Antibody Fv variants against ribosomal protein uS19

The target was small ribosomal subunit protein uS19 from Latilactobacillus sakei subsp. sakei: MSRSLKKGPFADAHLLNKIEAQADSEKKQVIKTWSRRSTIFPSFIGYTIAVYDGRKHVPVFISDDMVGHKLGEFVPTRTFHGHGNDDKKTKAR

The first template was this Fv, with its heavy (HC) and light (LC) chains each numbered sequentially: VH: QVQLVQSGAEVKKPGASVKVSCKAFGYTFTDSAIHWVRQAPGQGLEWVGWILNKSGNTNYAQKFQGRVTMTRDTSISTAYMELSRLRSDDTAVYYCARVRLGKWWMDIWGQGTMVTVSS VL: DIQMTQSPSSVSASVGDRVTIACRASESVFKFLNWYQQRPGKAPQLLIYAASRLHSGVPSRFSGSGSGTDFTLTINSLQPEDFATYYCQQFLGYPKTFGGGTKLEIK

Backbone model:
């Protein structure tokens, strides 16, 4: 990443715009994003964010314990095969 | 009645620690964060940090990193802020404030706790 | 840190006046900006959230506007109870910084 460590957490503008647009909503609309690199802020809790995995947008419900992680951490870039295969990170590149 | 009630005023010597409590009433404590904000006499508001009440996850302003610890006890709906190695410029009123999860505004404030640090 | 610059630092006005308070962020905070009112000797209270939305129970003479870096709080038809200090706060970056405050004094 080209971002300085001193700037703190990052979130893409289009994601932030969609969050702020729903400030008063009781029923939060699903937000589609390509921003795997965005940090999950407390203001994201309760949203379902559909994060692109290279083929489709995968819905991720944002809970308290996900804050501080990046969205991409919850969306593997490899198709899961049954029977416990967990080789999700190496195929994205 | 939704409210936050803080512990009483404290007088401390430099080098000591202080622990301020913030008890929540009238709402589900774990559905919120508690933010801590301080105000030195005659000065503006300064953000100290937050705690997410369910997970216990915290975030501190860099200025306080290493000196502040925020905790909570969900069984009694109470958040705590402990500030160590106190110095005279830590003299302030310390407020707790609620931010509901998924929101970004402090909608309920405690009454404040005066912490005086004097030699 | 996102610096919040508030102006003026104080203002003296008469009952019935229109008062405008400005808040500028050093980088875009979108609509993650709030206004708080603090009466002397009291805790701050939420006035406006998400730049322009009135908190429950706030009189309609208060309004907020702006997005990005430039925000305003307007009080139409100033009342005696509006004597207070007003703070803006950005809620996007860390730390969650406040403006320096605007003290409103009634002539």
């Amino acid at each position: 990443m080209s971002r300085s460590l001193k700037k703190g957490p990052f979130a893409d503008a289009h994601l932030l715009n969609k969050i702020e647009a729903q400030a008063d909503s009781e029923k939060k609309q699903v937000i589609k994003t390509w921003s795997r690199r965005s940090t999950i802020f407390p203001s994201f809790i309760g949203y379902t964010i559909a994060v692109y995995d290279g083929r489709k947008h995968v819905p991720v419900f944002i809970s308290d314990d996900m804050v501080g992680h990046k969205l991409g951490e919850f969306v593997p870039t490899r198709t899961f095969h049954g029977h416990g295969n967990d080789d999700k990170k190496t195929k994205a590149r | 009645q939704v409210q936050l009630v803080q512990s009483g005023a404290e007088v401390k010597k430099p080098g000591a620690s202080v622990k301020v409590s913030c008890k929540a009433f009238g709402y589900t404590f774990t559905d919120s964060a508690i933010h801590w904000v301080r105000q030195a006499p005659g000065q503006g508001l300064e953000w100290v940090g937050w705690i997410l009440n369910k997970s216990g996850n915290t975030n501190y302003a860099q200025k306080f990193q290493g000196r502040v610890t925020m905790t909570r006890d969900t069984s009694i709906s109470t958040a705590y802020m402990e500030l160590s190695r106190l110095r005279s410029d830590d003299t302030a009123v310390y407020y707790c404030a609620r931010v509901r999860l998924g929101k970004w505004w402090m909608d309920i404030w405690g009454q404040g706790t005066m912490v005086t640090v004097s030699s | 840190d996102i610096q919040m610059t508030q102006s003026p630092s104080s203002v003296s006005a008469s009952v019935g006046d229109r008062v405008t308070i400005a808040c500028r962020a050093s980088e875009s905070v979108f609509k993650f900006l709030n206004w708080y009112q603090q009466r002397p000797g009291k805790a701050p209270q939420l006035l406006i959230y998400a730049a322009s939305r009135l908190h429950s129970g706030v009189p309609s003479r208060f309004s907020g506007s702006g997005s990005g870096t430039d925000f305003t709080l307007t009080i139409n038809s100033l009342q005696p109870e509006d004597f207070a200090t007003y703070y803006c706060q950005q809620f996007l970056g860390y730390p969650k910084t406040f403006g320096g405050g605007t003290k409103l004094e009634i002539k």

All structures and binding outcomes described here were computed, and none was measured.

1. The first variant had leucine in place of HC Lys103 and lysine in place of LC Arg53. Lys103 had hydrogen-bonded to the target's Ala23 backbone, near the like-charged Lys28, and Arg53 had formed a salt bridge with target Asp24. The variant ranked far below the template. No reliable complex emerged, and neither replacement could be blamed alone.

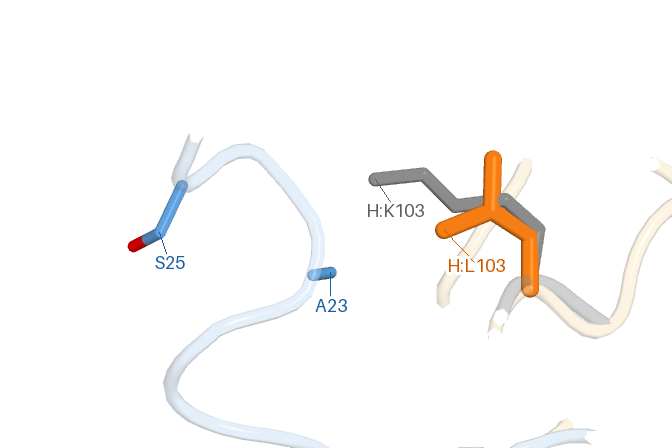
Leucine (new, orange) in place of HC Lys103 (old, gray), with target Ala23 and Ser25 (blue). Here and below, any dashes link polar atoms that lie close in one sampled model; the text follows the consensus of the predictions, so the two can differ.

2. Isoleucine went in place of LC Phe32, whose ring had rested against target Leu16, Ile19 and Glu20. This was predicted to be severely damaging. The binding geometry became uncertain, suggesting that this helical surface needed a broad, flat ring as well as hydrophobicity.

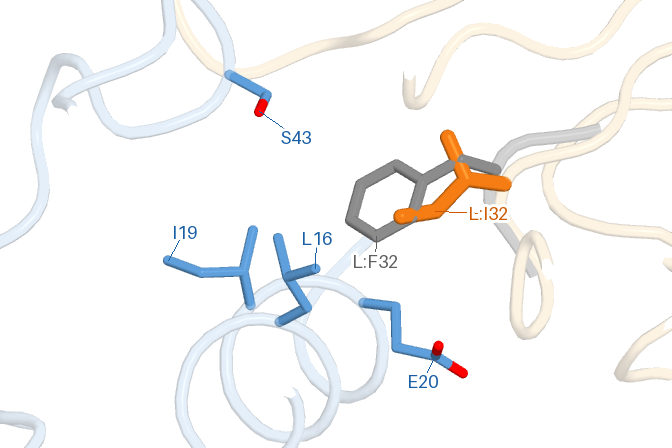
Isoleucine in place of LC Phe32, with target Leu16, Ile19 and Glu20.

3. Lysine was put in place of HC Leu52, which had touched target Pro42, Asp64 and Val67. The design ranked far lower and could not be placed with confidence. Burying a charge beside proline and valine probably cost more than the nearby aspartate could repay.

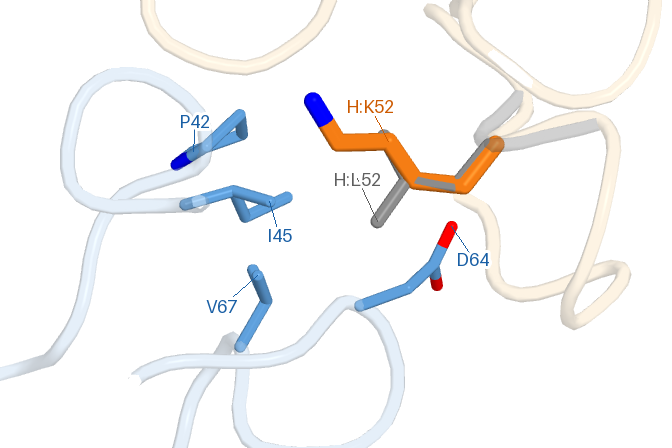
Lysine in place of HC Leu52, with target Pro42, Asp64 and Val67.

4. This variant carried lysine in place of HC Ser55, a hydrogen-bond partner of target Asp64. It fell far below the template, with no dependable pose. Despite its complementary charge, lysine may have been too long for a site that suited a small hydroxyl.

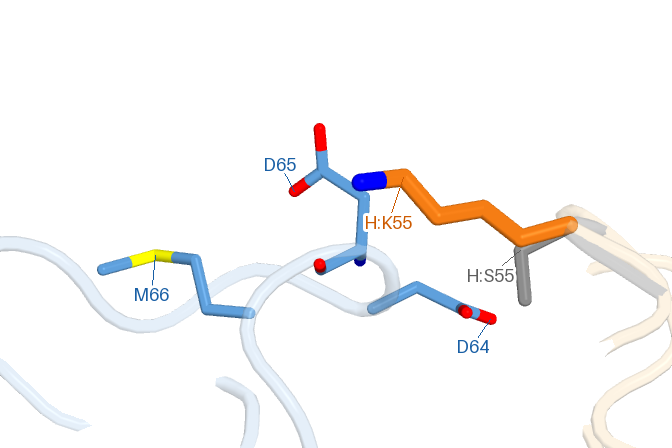
Lysine in place of HC Ser55, with target Asp64 and Asp65.

5. Arginine in place of LC Lys31 came with serine in place of LC Phe32. Both old residues had touched target Glu20, and the ring had also covered Leu16 and Ile19. The pair was predicted to be highly damaging and left the complex unresolved. Losing the ring was a plausible cause, given variant 2, although arginine may have contributed.

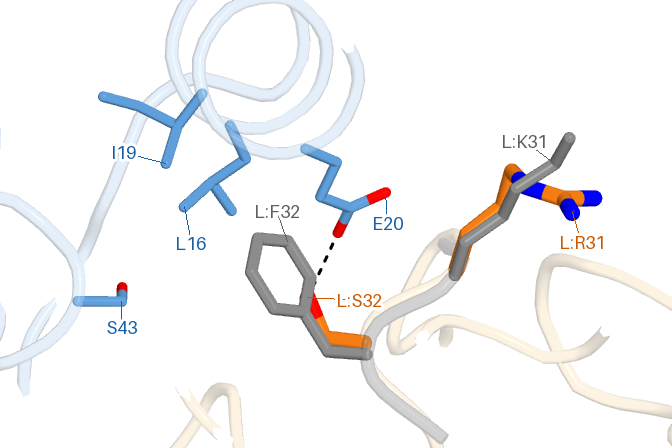
Arginine and serine in place of LC Lys31 and Phe32, with target Leu16, Ile19 and Glu20.

6. Lysine stood in place of HC Trp104, which had lain against target Ile19, Glu20 and Ala23. The result ranked much lower. No trustworthy contacts could be read, but a thin, charged chain presumably could not cover the helix as the indole had.

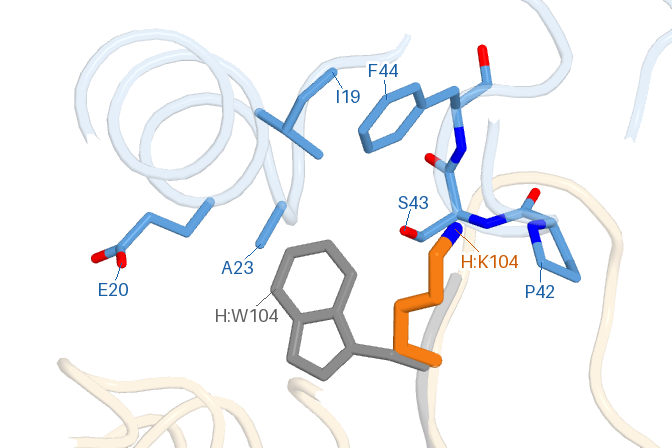
Lysine in place of HC Trp104, with target Ile19, Glu20 and Ala23.

7. Histidine was tried in place of LC Lys31, which had leaned on target Glu20 and hydrogen-bonded to it through its own backbone. The predicted damage was large, and the pose uncertain. Histidine is shorter and mostly neutral, so it probably complemented the glutamate less well.

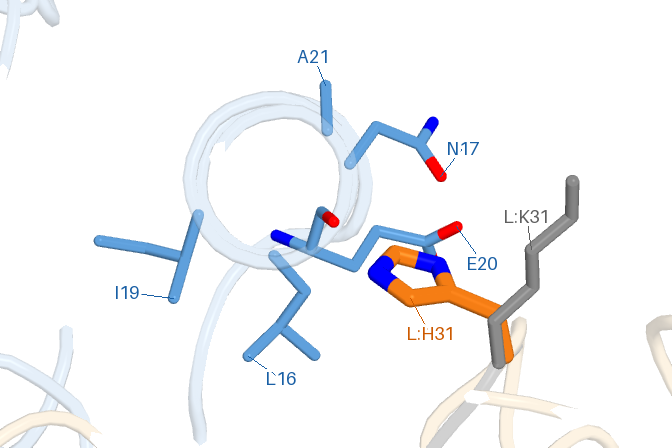
Histidine in place of LC Lys31, with target Asn17 and Glu20.

8. Proline in place of HC Gly102 was paired with threonine in place of LC Tyr94. The glycine had shared a main-chain hydrogen bond with target Pro42, and the tyrosine had touched target Pro9. This variant ranked far lower and lacked a credible pose. Proline has no amide hydrogen and restricts the backbone, which made it a suspect, but its effect was not isolated.

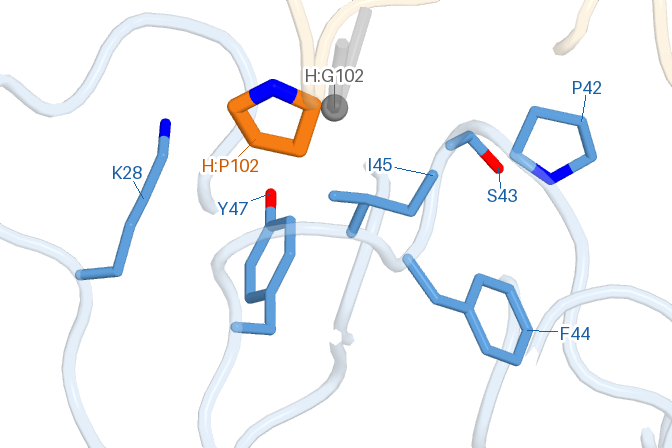
Proline in place of HC Gly102, with target Pro42, Ser43 and Ile45.

9. Leucine in place of HC Lys103 returned, now with arginine in place of HC Trp104. Both old residues had contacted target Ala23, and the tryptophan also Ile19 and Glu20. The combination was predicted to be very damaging. No firm geometry resulted, and as in variant 6, trading the indole for a charge may have been enough.

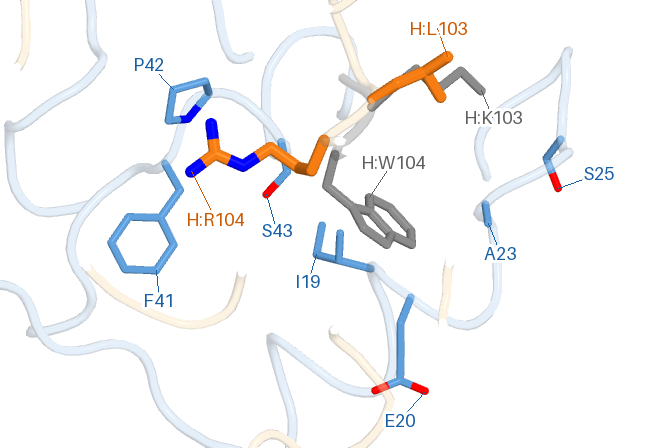
Leucine and arginine in place of HC Lys103 and Trp104, with target Ile19, Glu20 and Ala23.

10. Serine went in place of LC Lys96, which had made no lasting contact with the target. The variant ranked far higher and became the template. Serine made no such contact either. Elsewhere, HC Trp50 exchanged target Val67 for Ile45, HC Asn57 gained a hydrogen bond to target Asp64, and HC Leu52 left target Pro42 and Val67. These shifts did not clearly explain the gain; perhaps removing a long, charged side chain let the loops settle.

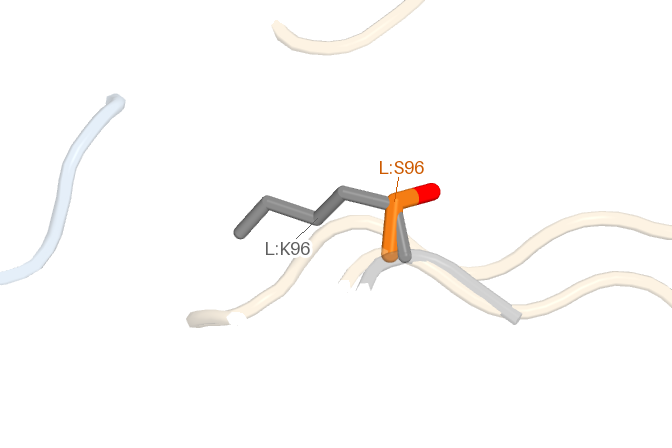
Serine in place of LC Lys96, with no target residue near enough to draw.

11. Proline was put in place of LC Leu92, which had nestled against target Leu16 and Phe41. It ranked lower than the new template. Proline only grazed Phe41 and missed Leu16, while HC contacts around target Asp64 and Val67 rearranged. Poorer coverage of the hydrophobic patch was the likely cost.

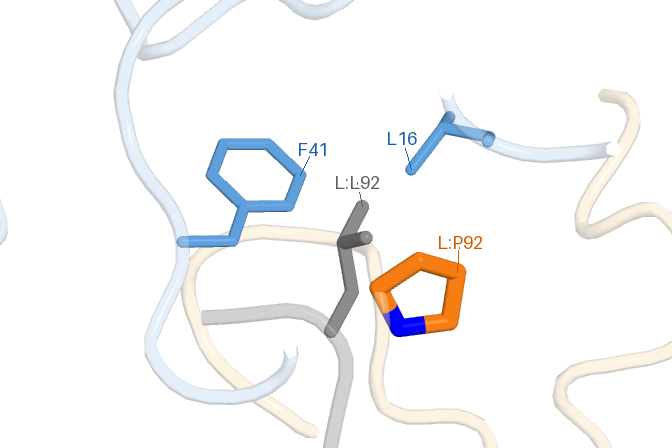
Proline in place of LC Leu92, with target Leu16 and Phe41.

12. Tyrosine in place of HC Trp50 accompanied glutamate in place of LC Leu92. The tryptophan had touched target Ile45, and the leucine target Leu16 and Phe41. Together they were predicted to be severely damaging. Tyrosine met target Pro42 instead, glutamate kept only Leu16, and LC Phe30 and Arg53 lost contact with target Ala11 and Ala23, respectively. A charge on a hydrophobic patch and a smaller ring could both have mattered.

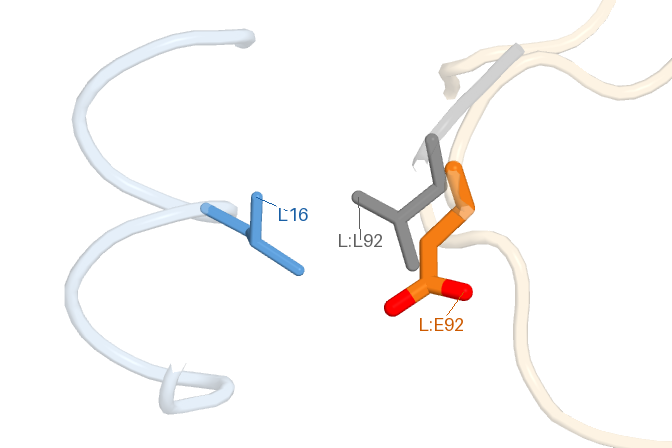
Glutamate in place of LC Leu92, with target Leu16.

13. Tryptophan stood in place of HC Leu101, which had touched target Ile45 and hydrogen-bonded through its backbone to target Lys28. The replacement was predicted to be tolerated, ranking about level, and the template stayed. Tryptophan reached target Ile45 and Asp64 but lost the Lys28 bond. HC Trp50 and Leu52 regained target Val67, and the HC Lys54 backbone took over from HC Asn57 in bonding to Asp64. Gains and losses apparently balanced.

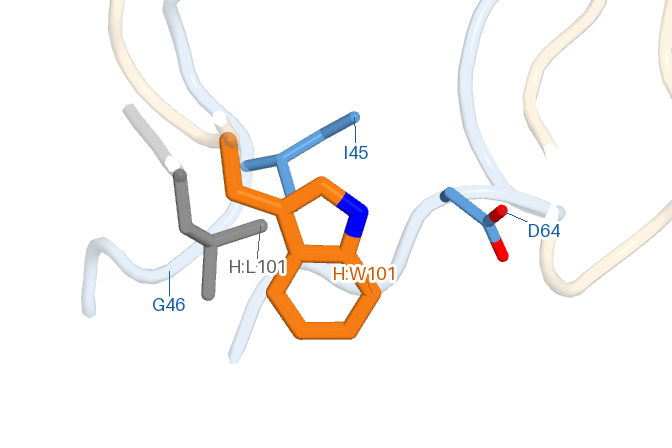
Tryptophan in place of HC Leu101, with target Ile45, Gly46 and Asp64.

14. Asparagine was tried in place of HC Leu101, the same neighbour of target Ile45 and Lys28. This ranked higher and was carried forward. Asparagine kept only the Ile45 contact. The surrounding contacts shifted just as they had with tryptophan, so they could not explain the advantage. A small polar group may have suited this position if it was partly exposed.

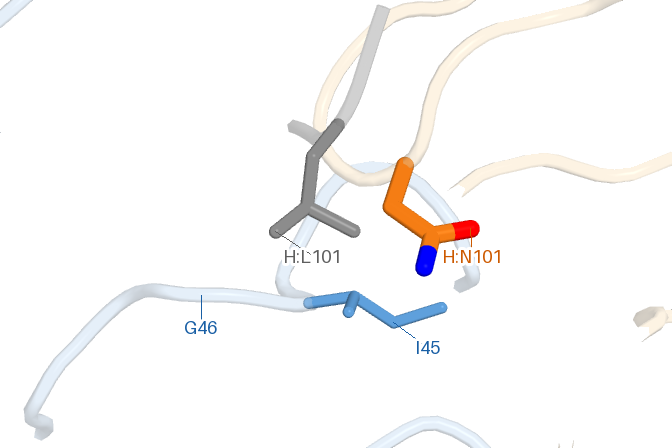
Asparagine in place of HC Leu101, with target Ile45 and Gly46.

15. Methionine went in place of HC Leu52, which by then touched target Asp64 and Val67. The rank was essentially unchanged, and leucine was retained. Methionine added target Pro42 and Ile45, HC Asn57 bonded to the Asp64 backbone, and HC Trp104 reached target Ser43. Set beside variant 3, this suggested that nonpolar character mattered more here than extra contacts.

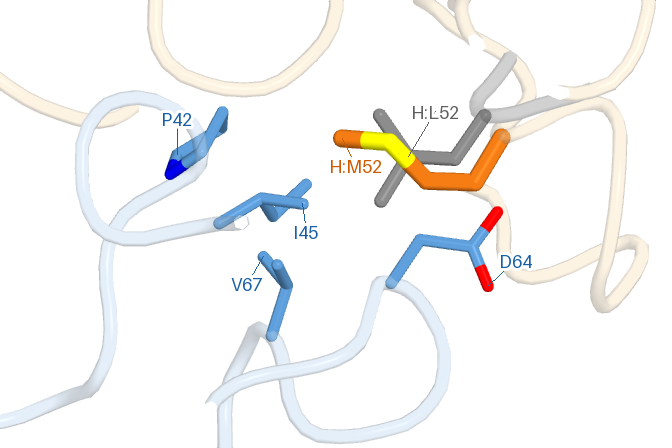
Methionine in place of HC Leu52, with target Pro42, Ile45, Asp64 and Val67.

16. Phenylalanine in place of HC Trp104 came with methionine in place of HC Trp105. Both tryptophans had touched target Ala23, and Trp104 also Ile19 and Glu20. The variant ranked lower. Phenylalanine reached only target Ala23 and Ser43, and methionine had no stable partner. New hydrogen bonds from HC Gly102 and LC Arg53 to the target backbone apparently did not offset the reduced packing, though the two replacements were not tested separately.

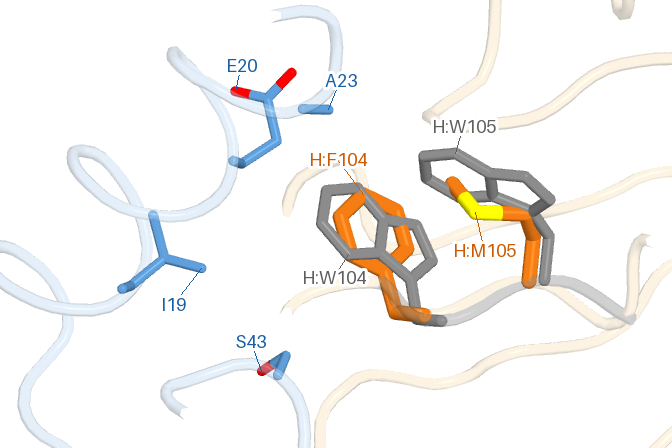
Phenylalanine and methionine in place of HC Trp104 and Trp105, with target Ile19, Glu20, Ala23 and Ser43.

17. Leucine in place of LC Tyr94 was combined with threonine in place of LC Pro95. The tyrosine had touched target Pro9 and hydrogen-bonded to the target's Gly68 backbone, while Pro95 had no persistent target contact. The pair was predicted to be advantageous and was kept. Leucine lay against target Pro9, Phe41 and Gly68, and threonine stayed off the target. HC Leu52 gained target Ile45, and HC Trp104 lost target Ile19. Better hydrophobic fit, a freer loop or both could have been responsible.

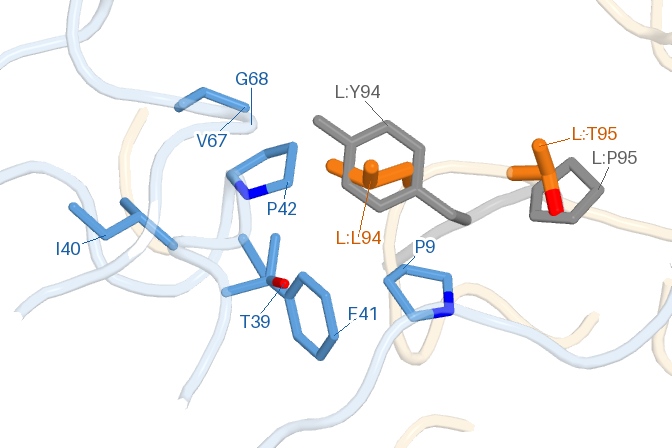
Leucine and threonine in place of LC Tyr94 and Pro95, with target Pro9, Phe41 and Gly68.

The best design was variant 17, which carried HC Asn101 and LC Leu94, Thr95 and Ser96. It ranked far above the start and had a confidently predicted interface. Its sequence was: VH: QVQLVQSGAEVKKPGASVKVSCKAFGYTFTDSAIHWVRQAPGQGLEWVGWILNKSGNTNYAQKFQGRVTMTRDTSISTAYMELSRLRSDDTAVYYCARVRNGKWWMDIWGQGTMVTVSS VL: DIQMTQSPSSVSASVGDRVTIACRASESVFKFLNWYQQRPGKAPQLLIYAASRLHSGVPSRFSGSGSGTDFTLTINSLQPEDFATYYCQQFLGLTSTFGGGTKLEIK

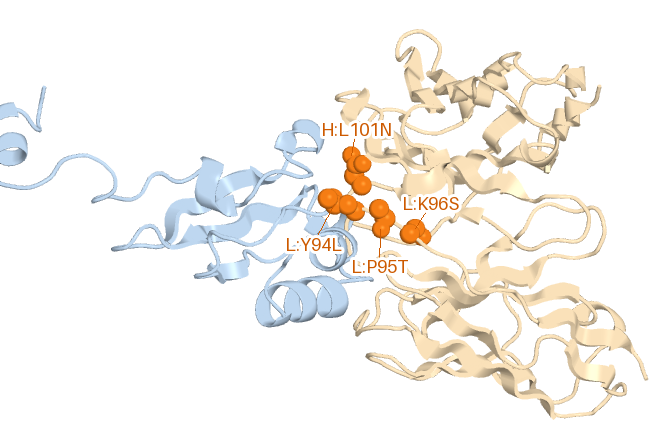
The final complex, with the target pale blue, the binder pale orange and the replaced side chains as orange spheres.

Against this target, the predictions favored large aromatics at LC 32 and HC 104, along the target helix from Leu16 to Ala23, with LC Phe30 and HC Trp105 alongside. They favored nonpolar side chains at LC 92 and HC 52, facing target Leu16 and Val67, respectively, with HC Trp50 covering target Pro42. The preferred polar arrangement set LC Lys31 at target Glu20, LC Tyr49 and Arg53 at target Asp24, a small HC Ser55 at target Asp64, and the HC Gly102 backbone against target Pro42.

The predictions also favored serine at LC 96, asparagine at HC 101, and leucine with threonine at LC 94 and 95. They disfavored charges in the main hydrophobic positions, smaller side chains against the helix and proline at contacting loop positions, and an opposite charge nearby was not sufficient reason to introduce lysine.